Interviewer: The target is rodent CD209 antigen-like protein 2, or possibly one domain of it, with this sequence: MHPPLRCTVCSAAGLCRPCPWDWELFQRSCYLFSRTLGSWEASASSCQALGAHLVIINSVEEQRFMKYWNVRKNQRSWIGLSDHRREGSWHWVDDSPLQLSFWKEGEPNNDGDEDCVELFMDDWNDNKCTEENFWVCEQPSAPCPGH

The starting design is a minibinder of 94 residues: QRFFFRNLSSSDRRQQEQQQEYYEEFHYYLYEFFDYYESQNGGRRSSDRGSFGSFDDMDQFERAFKSWFRQNFGSDPDQQEYLSEFLEYEFDDR

The predicted pose of the binder on its target:
Amino acid sequence: MHPPLRCTVCSAAGLCRPCPWDWELFQRSCYLFSRTLGSWEASASSCQALGAHLVIINSVEEQRFMKYWNVRKNQRSWIGLSDHRREGSWHWVDDSPLQLSFWKEGEPNNDGDEDCVELFMDDWNDNKCTEENFWVCEQPSAPCPGH
Amino acid sequence: QRFFFRNLSSSDRRQQEQQQEYYEEFHYYLYEFFDYYESQNGGRRSSDRGSFGSFDDMDQFERAFKSWFRQNFGSDPDQQEYLSEFLEYEFDDR
Repeated sequence: MHPPLRCTVCSAAGLCRPCPWDWELFQRSCYLFSRTLGSWEASASSCQALGAHLVIINSVEEQRFMKYWNVRKNQRSWIGLSDHRREGSWHWVDDSPLQLSFWKEGEPNNDGDEDCVELFMDDWNDNKCTEENFWVCEQPSAPCPGH
Repeated sequence: QRFFFRNLSSSDRRQQEQQQEYYEEFHYYLYEFFDYYESQNGGRRSSDRGSFGSFDDMDQFERAFKSWFRQNFGSDPDQQEYLSEFLEYEFDDR
């Protein structure tokens, strides 16, 4: 599978490679949709090993991008949201509190065992952090030199 | 010869930058249109809608997007050529 066009060389005159191969560029971030499954914690660790973090979704446009790829890949994917500290107190992996949400109708259901958030089809669902899902990593795109 | 970087002229650099700008624009509209397309095809129903798992679903979506885009954004010949290349790249990867 080939992602959309990207800069191929960042050091050549005006050419740029803002994201690694197999990562998708959206705005100023690069996103990796995993090809393997893992628990939420294993997924978070996998992103950290790559210098990234589980995806943080904080705009409607970002949710649309995520929805498109998640549906196109037909995947259930972990995102970087959990309520491990306190039931019903959702925080992103950068410790910022949840403000903009895209929960599936009826979610979150306040089941104490479902502390982690997955993107399932169009919307967010809470699920057990031990469930095995695909995951999405995010990191800032590399700035392209201006020549 | 293979695609290698040689002396890139200012014209070549600008052409590549323009292509990249069009493709970024096309992606923005693609994601926005997908959201709209889902809502118009009964997007309040359960998960069996909006899947790209079948060839027919993906071909239908691509045709709808192409039609929608050309209807809404005119007939600039350069944009149309980039759009055609973009659609081949985006949807022929089956």

What is the site like?

Designer: It centres on a helical stretch of the target, where aromatic Phe65, Tyr68 and Trp69 sit among positively charged Arg64, Lys67 and Arg72, with strand and loop residues nearby. All the structures and changes in binding here come from computation, not measurement.

Interviewer: What does p.Tyr31Val do in the binder's first helix?

Designer: The variant ranks far lower than the start. Binder Tyr31 rests against target Phe26, Arg64, Phe65 and Tyr68 and hydrogen-bonds to Trp69. With valine, no reliable binding arrangement emerges. Its short side chain probably cannot fill that space, and it has no hydroxyl for the bond. Tyr31 stays.

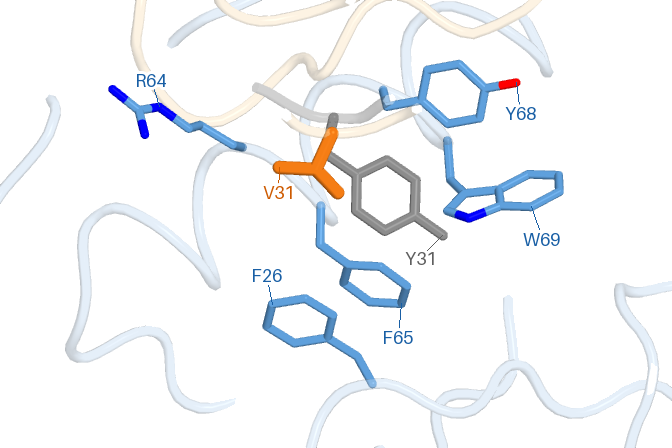
The p.Tyr31Val variant is laid onto the earlier pose, with the old side chain gray, the new one orange, and target Phe26, Arg64, Phe65, Tyr68 and Trp69 blue. These views use one predicted model apiece and draw its polar contacts as dashes; the text goes by what most predictions agree on, which may be fewer bonds.

Interviewer: And p.Phe34Tyr, one turn along that helix?

Designer: Predicted binding is greatly improved, making this the best design so far. The ring still lies against target Lys67, Tyr68 and Val71, and the added hydroxyl hydrogen-bonds to target Asp122. The binder also shifts, so its Phe61 meets target Tyr68 while its Glu90 loses a hydrogen bond to that residue. Adding a polar tip while keeping the ring plausibly helps, though the shift may contribute too.

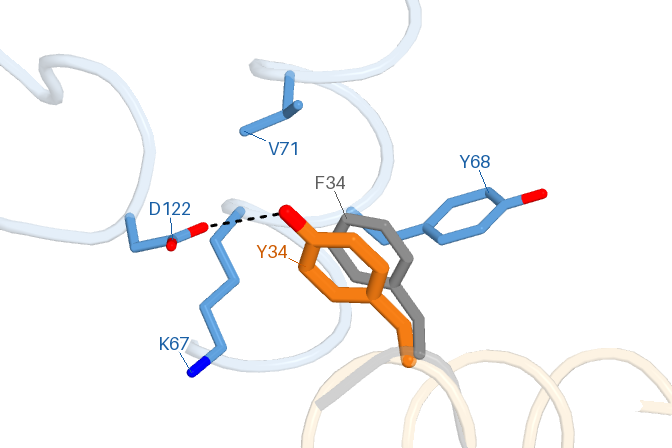
The p.Phe34Tyr swap is shown with target Lys67, Tyr68, Val71 and Asp122.

Interviewer: With Tyr34 carried forward, how does p.Ser9Glu fare?

Designer: It ranks about the same. The pose moves somewhat, but neither serine nor glutamate at this binder loop position keeps a lasting contact with the target, so the new charge seems to find no partner. Ser9 is kept.

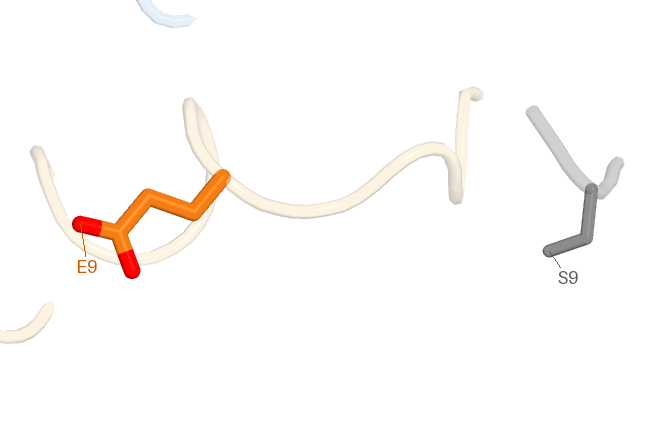
For p.Ser9Glu, the old binder is laid onto the new pose, with no target residue near enough to draw.

Interviewer: What about p.Asp35Tyr, in the first helix?

Designer: The calculation strongly disfavors it. Binder Asp35 lies against target Arg64 and Lys67 and forms salt bridges with both, whereas tyrosine merely leans on Arg64. As the binder shifts, its Tyr31 also loses contact with target Arg64 and its Tyr34 loses the bond to target Asp122, although its Glu90 regains the bond to target Tyr68. This basic patch appears to need a negative partner, and Asp35 remains.

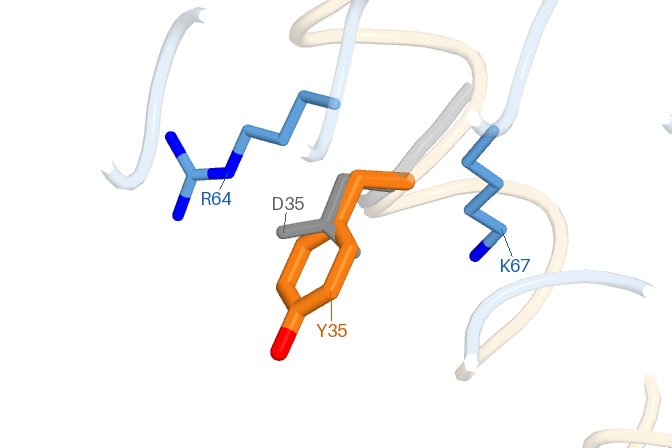
The p.Asp35Tyr swap appears beside target Arg64 and Lys67.

Interviewer: What happens with p.Arg94Glu, at the binder's C terminus?

Designer: Predicted binding is sharply reduced. Binder Arg94 forms a salt bridge with target Glu24 and rests on Trp69, despite being near the target's positive Arg72. Glutamate holds no stable contact, and the binder adopts a different pose. Reversing the charge might relieve repulsion from Arg72, but losing the other interactions apparently matters more. The swap is dropped.

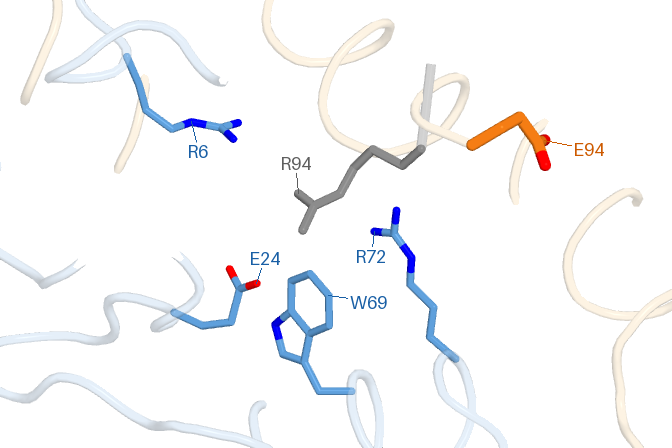
The p.Arg94Glu swap is drawn with target Arg6, Glu24, Trp69 and Arg72.

Interviewer: How does p.Phe55Tyr do in the second helix?

Designer: Predicted binding is essentially unchanged. The pose shifts, but neither ring engages the target consistently, so the extra hydroxyl has no evident role at the interface. The best design so far keeps Phe55.

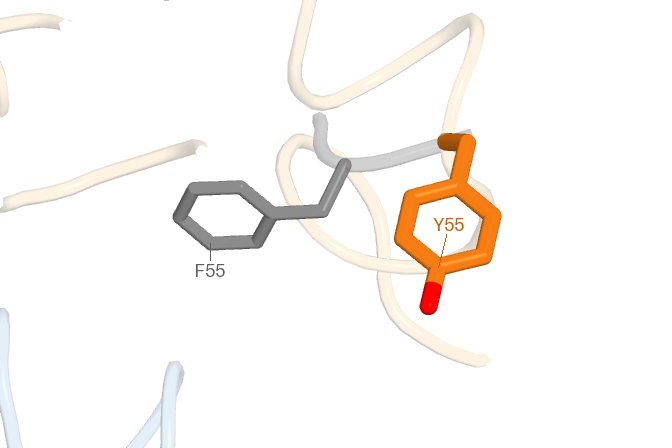
For p.Phe55Tyr, the old binder is superimposed on the new pose, with no target residue within drawing range.

Interviewer: And p.Glu90Tyr, in the third helix?

Designer: That variant ranks much lower and is set aside. Binder Glu90 holds target Arg72 through a salt bridge and a hydrogen bond involving the backbone. With tyrosine, the binder cannot be placed with confidence. A neutral ring cannot replace the charge pairing, which is a likely cause.

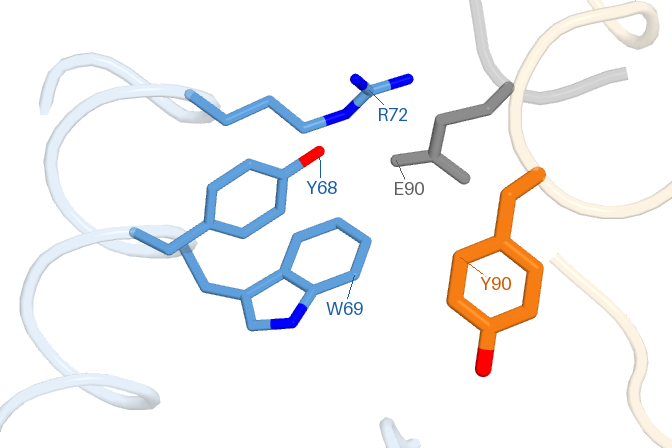
The p.Glu90Tyr swap is shown with target Tyr68, Trp69 and Arg72.

Interviewer: What does p.Tyr89Phe do next door?

Designer: It is heavily disfavored by the calculation. Binder Tyr89 only grazes target Arg6, and phenylalanine has no persistent contact. In the shifted pose, binder Tyr34 loses its bond to target Asp122, while binder Phe4 meets target Leu15 and Trp21 and binder Glu90 bonds to target Tyr68. These mixed changes do not readily explain so large a drop. Tyr89 stays.

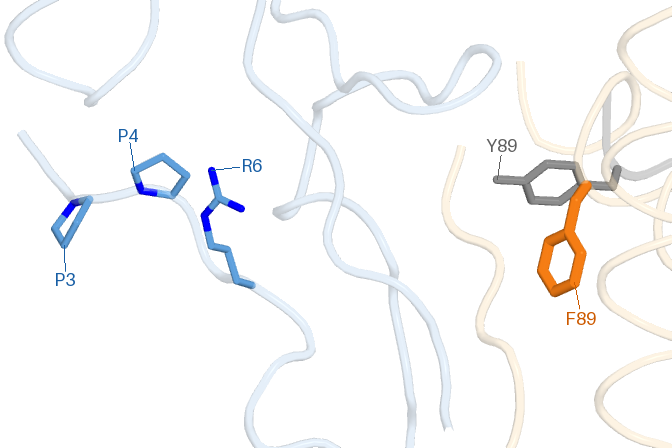
The p.Tyr89Phe swap appears with target Pro3, Pro4 and Arg6.

Interviewer: Back in the first helix, what comes of p.Tyr34Arg?

Designer: It ranks far below the best design so far, which keeps Tyr34. Tyrosine contacts target Lys67, Tyr68 and Val71 and bonds to Asp122, while the arginine variant has no dependable pose. Arginine could in principle pair with an aspartate, but it probably fits this surface less well than a ring, and it brings positive charge near target Lys67.

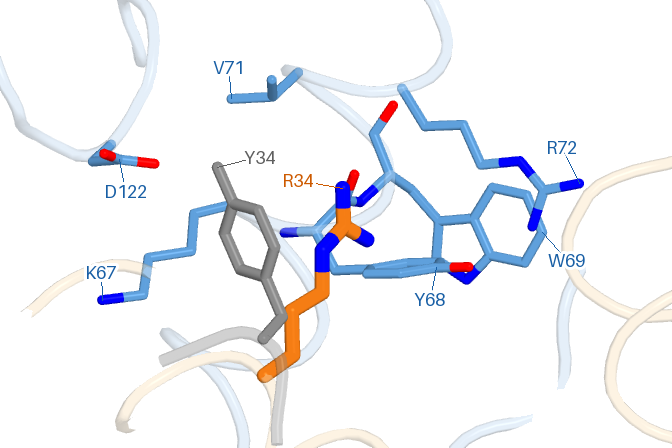
The p.Tyr34Arg variant is laid onto the earlier pose, among target Lys67, Tyr68, Trp69, Val71, Arg72 and Asp122.

Interviewer: How about p.Phe91Leu, in the third helix?

Designer: This is a much poorer predicted binder, so Phe91 is retained. Both side chains only brush target Tyr68 and Arg72, but the pose shifts and binder Glu90 loses its salt bridge to Arg72. The ring may help position its neighbour, which would let a residue with little direct contact matter considerably.

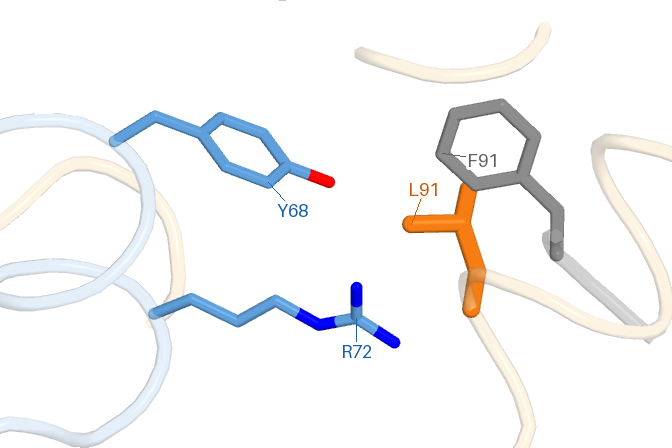
The p.Phe91Leu swap is drawn beside target Tyr68 and Arg72.

Interviewer: What is the result of p.Tyr34Gln?

Designer: Predicted binding is greatly reduced, and the swap is discarded. No trustworthy pose emerges to replace the one in which binder Tyr34 meets target Lys67, Tyr68, Val71 and Asp122. Glutamine can form hydrogen bonds but lacks a broad ring. Taken with phenylalanine and arginine, this suggests that a polar group helps here when an aromatic ring carries it.

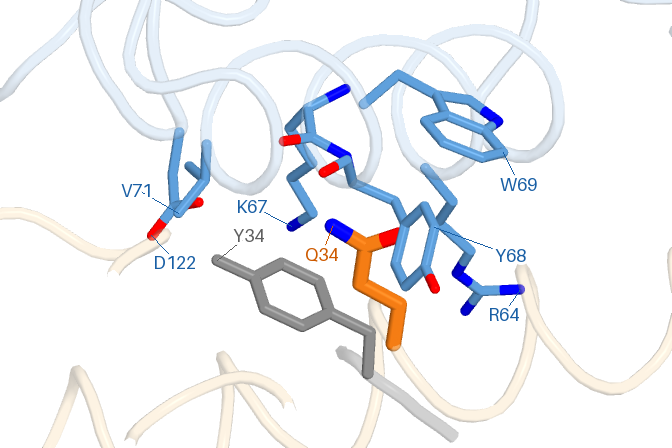
The p.Tyr34Gln variant is overlaid on the earlier pose, with target Arg64, Lys67, Tyr68, Trp69, Val71 and Asp122.

Interviewer: And p.Glu90Met?

Designer: The calculation disfavors it by a wide margin, and its placement on the target is uncertain. Methionine is flexible and closer to glutamate in size than tyrosine is, yet it cannot form the salt bridge to target Arg72 either. Both swaps point to a need for negative charge, so the binder keeps Glu90.

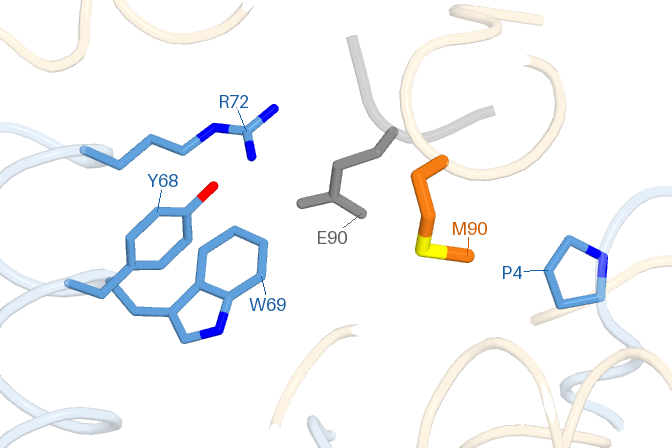
The p.Glu90Met variant is laid onto the earlier pose, with target Pro4, Tyr68, Trp69 and Arg72.

Interviewer: Where does p.Arg44Tyr, in a binder loop, rank?

Designer: About level with the best design so far, and it is not adopted. Arginine makes only glancing contact with target Asp122, and tyrosine makes none that lasts. The pose shifts and binder Tyr34 loses its bond to Asp122 at no clear cost, which suggests that this bond is not the whole benefit of Tyr34.

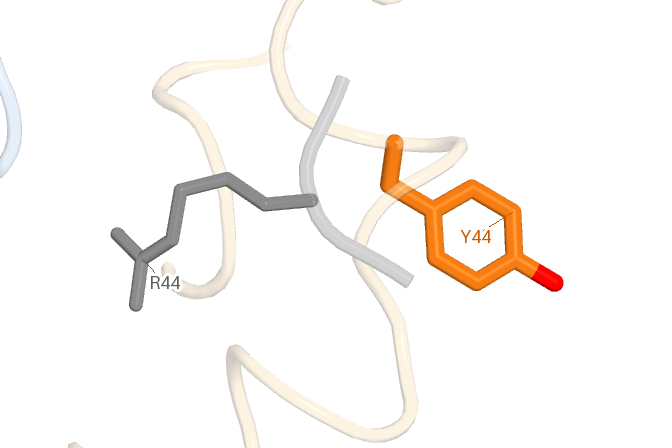
For p.Arg44Tyr, the old binder is laid onto the new pose, with no target residue close enough to show.

Interviewer: What does p.Phe55Gln do in the second helix?

Designer: It ranks higher and becomes the best design so far. Neither residue has a steady contact with the target, so the effect seems indirect. The binder shifts, and its Arg49 now hydrogen-bonds to the backbone of target Arg72 and lies against Asn74. Meanwhile, binder Tyr34 gives up target Lys67, Val71 and Asp122 but stays on Tyr68. The new loop contacts may outweigh those losses, though they do not reveal why glutamine prompts the move.

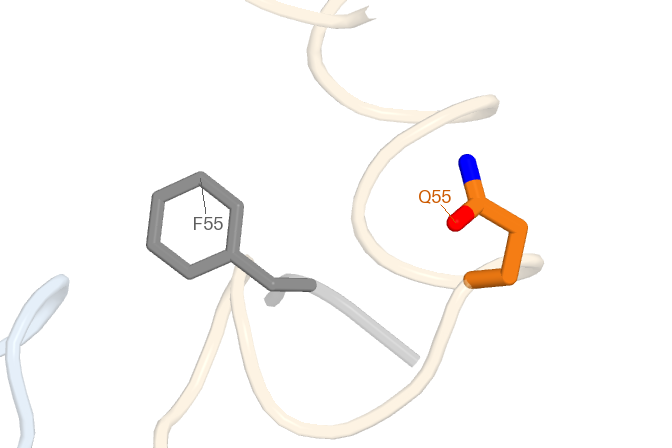
For p.Phe55Gln, the old binder is overlaid on the new pose, with no target residue near enough to include.

Interviewer: With Tyr34 and Gln55 both in place, how does p.Tyr28Gln fare?

Designer: Predicted binding is about the same. In the binder's first helix, Tyr28 rests against target His2 and Glu61, while glutamine meets target Phe26 instead. The accompanying shift brings binder Phe91 against target Arg72. One set of contacts may simply offset the other, and Tyr28 is kept.

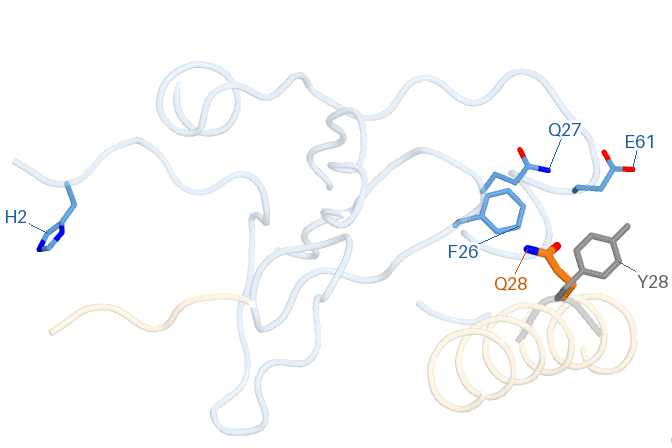
The p.Tyr28Gln swap is shown with target His2, Phe26, Gln27 and Glu61.

Interviewer: And p.Gln1Ser, at the binder's N terminus?

Designer: The variant ranks lower, so Gln1 stays. Glutamine has no lasting target contact, whereas serine makes a backbone-to-backbone hydrogen bond with target Trp23, and binder Phe4 meets target Arg17. However, in the shifted pose binder Arg94 leaves target Glu24 and Trp69, along with the nearby like charge of Arg72. The gains at one end of the chain apparently fail to repay the losses at the other.

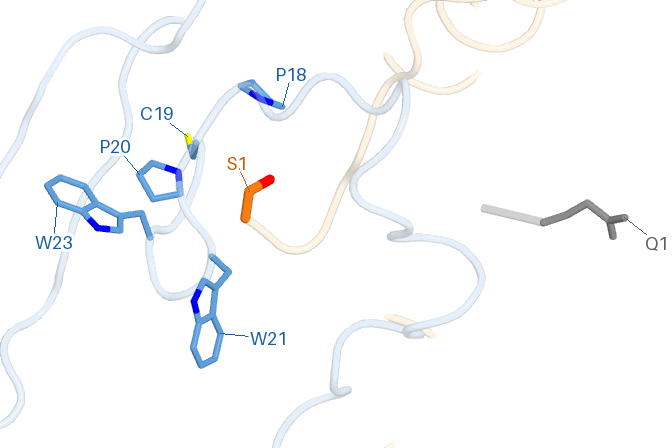
The p.Gln1Ser swap appears with target Pro18, Cys19, Pro20, Trp21 and Trp23.

Interviewer: Which design is best overall?

Designer: The one carrying p.Phe34Tyr and p.Phe55Gln. It ranks far higher than the start, and its interface is predicted with confidence. Its sequence is: QRFFFRNLSSSDRRQQEQQQEYYEEFHYYLYEFYDYYESQNGGRRSSDRGSFGSQDDMDQFERAFKSWFRQNFGSDPDQQEYLSEFLEYEFDDR

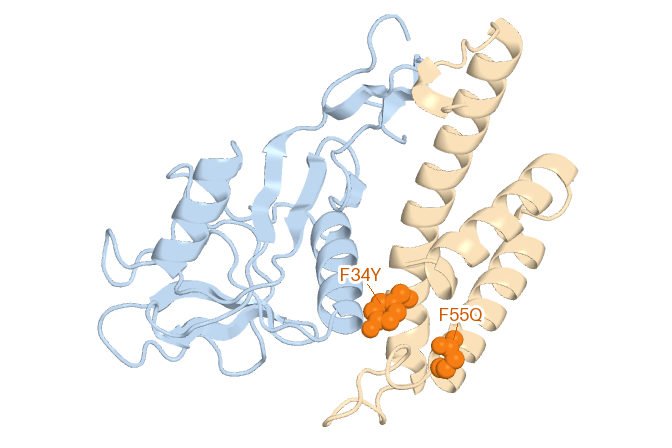
The whole final complex is shown with the target pale blue, the binder pale orange, and the side chains that differ from the start as orange spheres.

Interviewer: What does this target want from a binder?

Designer: The predictions favor an aromatic centre bordered by complementary charges. Binder Tyr31 sits among target Phe26, Arg64, Phe65, Tyr68 and Trp69, while binder Leu30, Tyr34, Phe52 and Phe61 gather around target Tyr68. At binder position 34, tyrosine is the best of the residues tried. Acidic side chains are favored at binder position 35, facing target Arg64 and Lys67, and at 90, facing target Arg72. Arginine is favored at binder position 94, facing target Glu24. From a binder loop, Arg45 pairs with target Asp122 and Arg49 reaches the backbone of target Arg72, though no swap tests either.

The calculations argue against replacing the binder's rings at 31 and 34 with small or flexible polar side chains, neutralizing 35 or 90, or reversing the charge at 94. They also favor keeping binder Tyr89 and Phe91 and having glutamine at 1 and 55, so a position with little target contact should not be assumed free to change.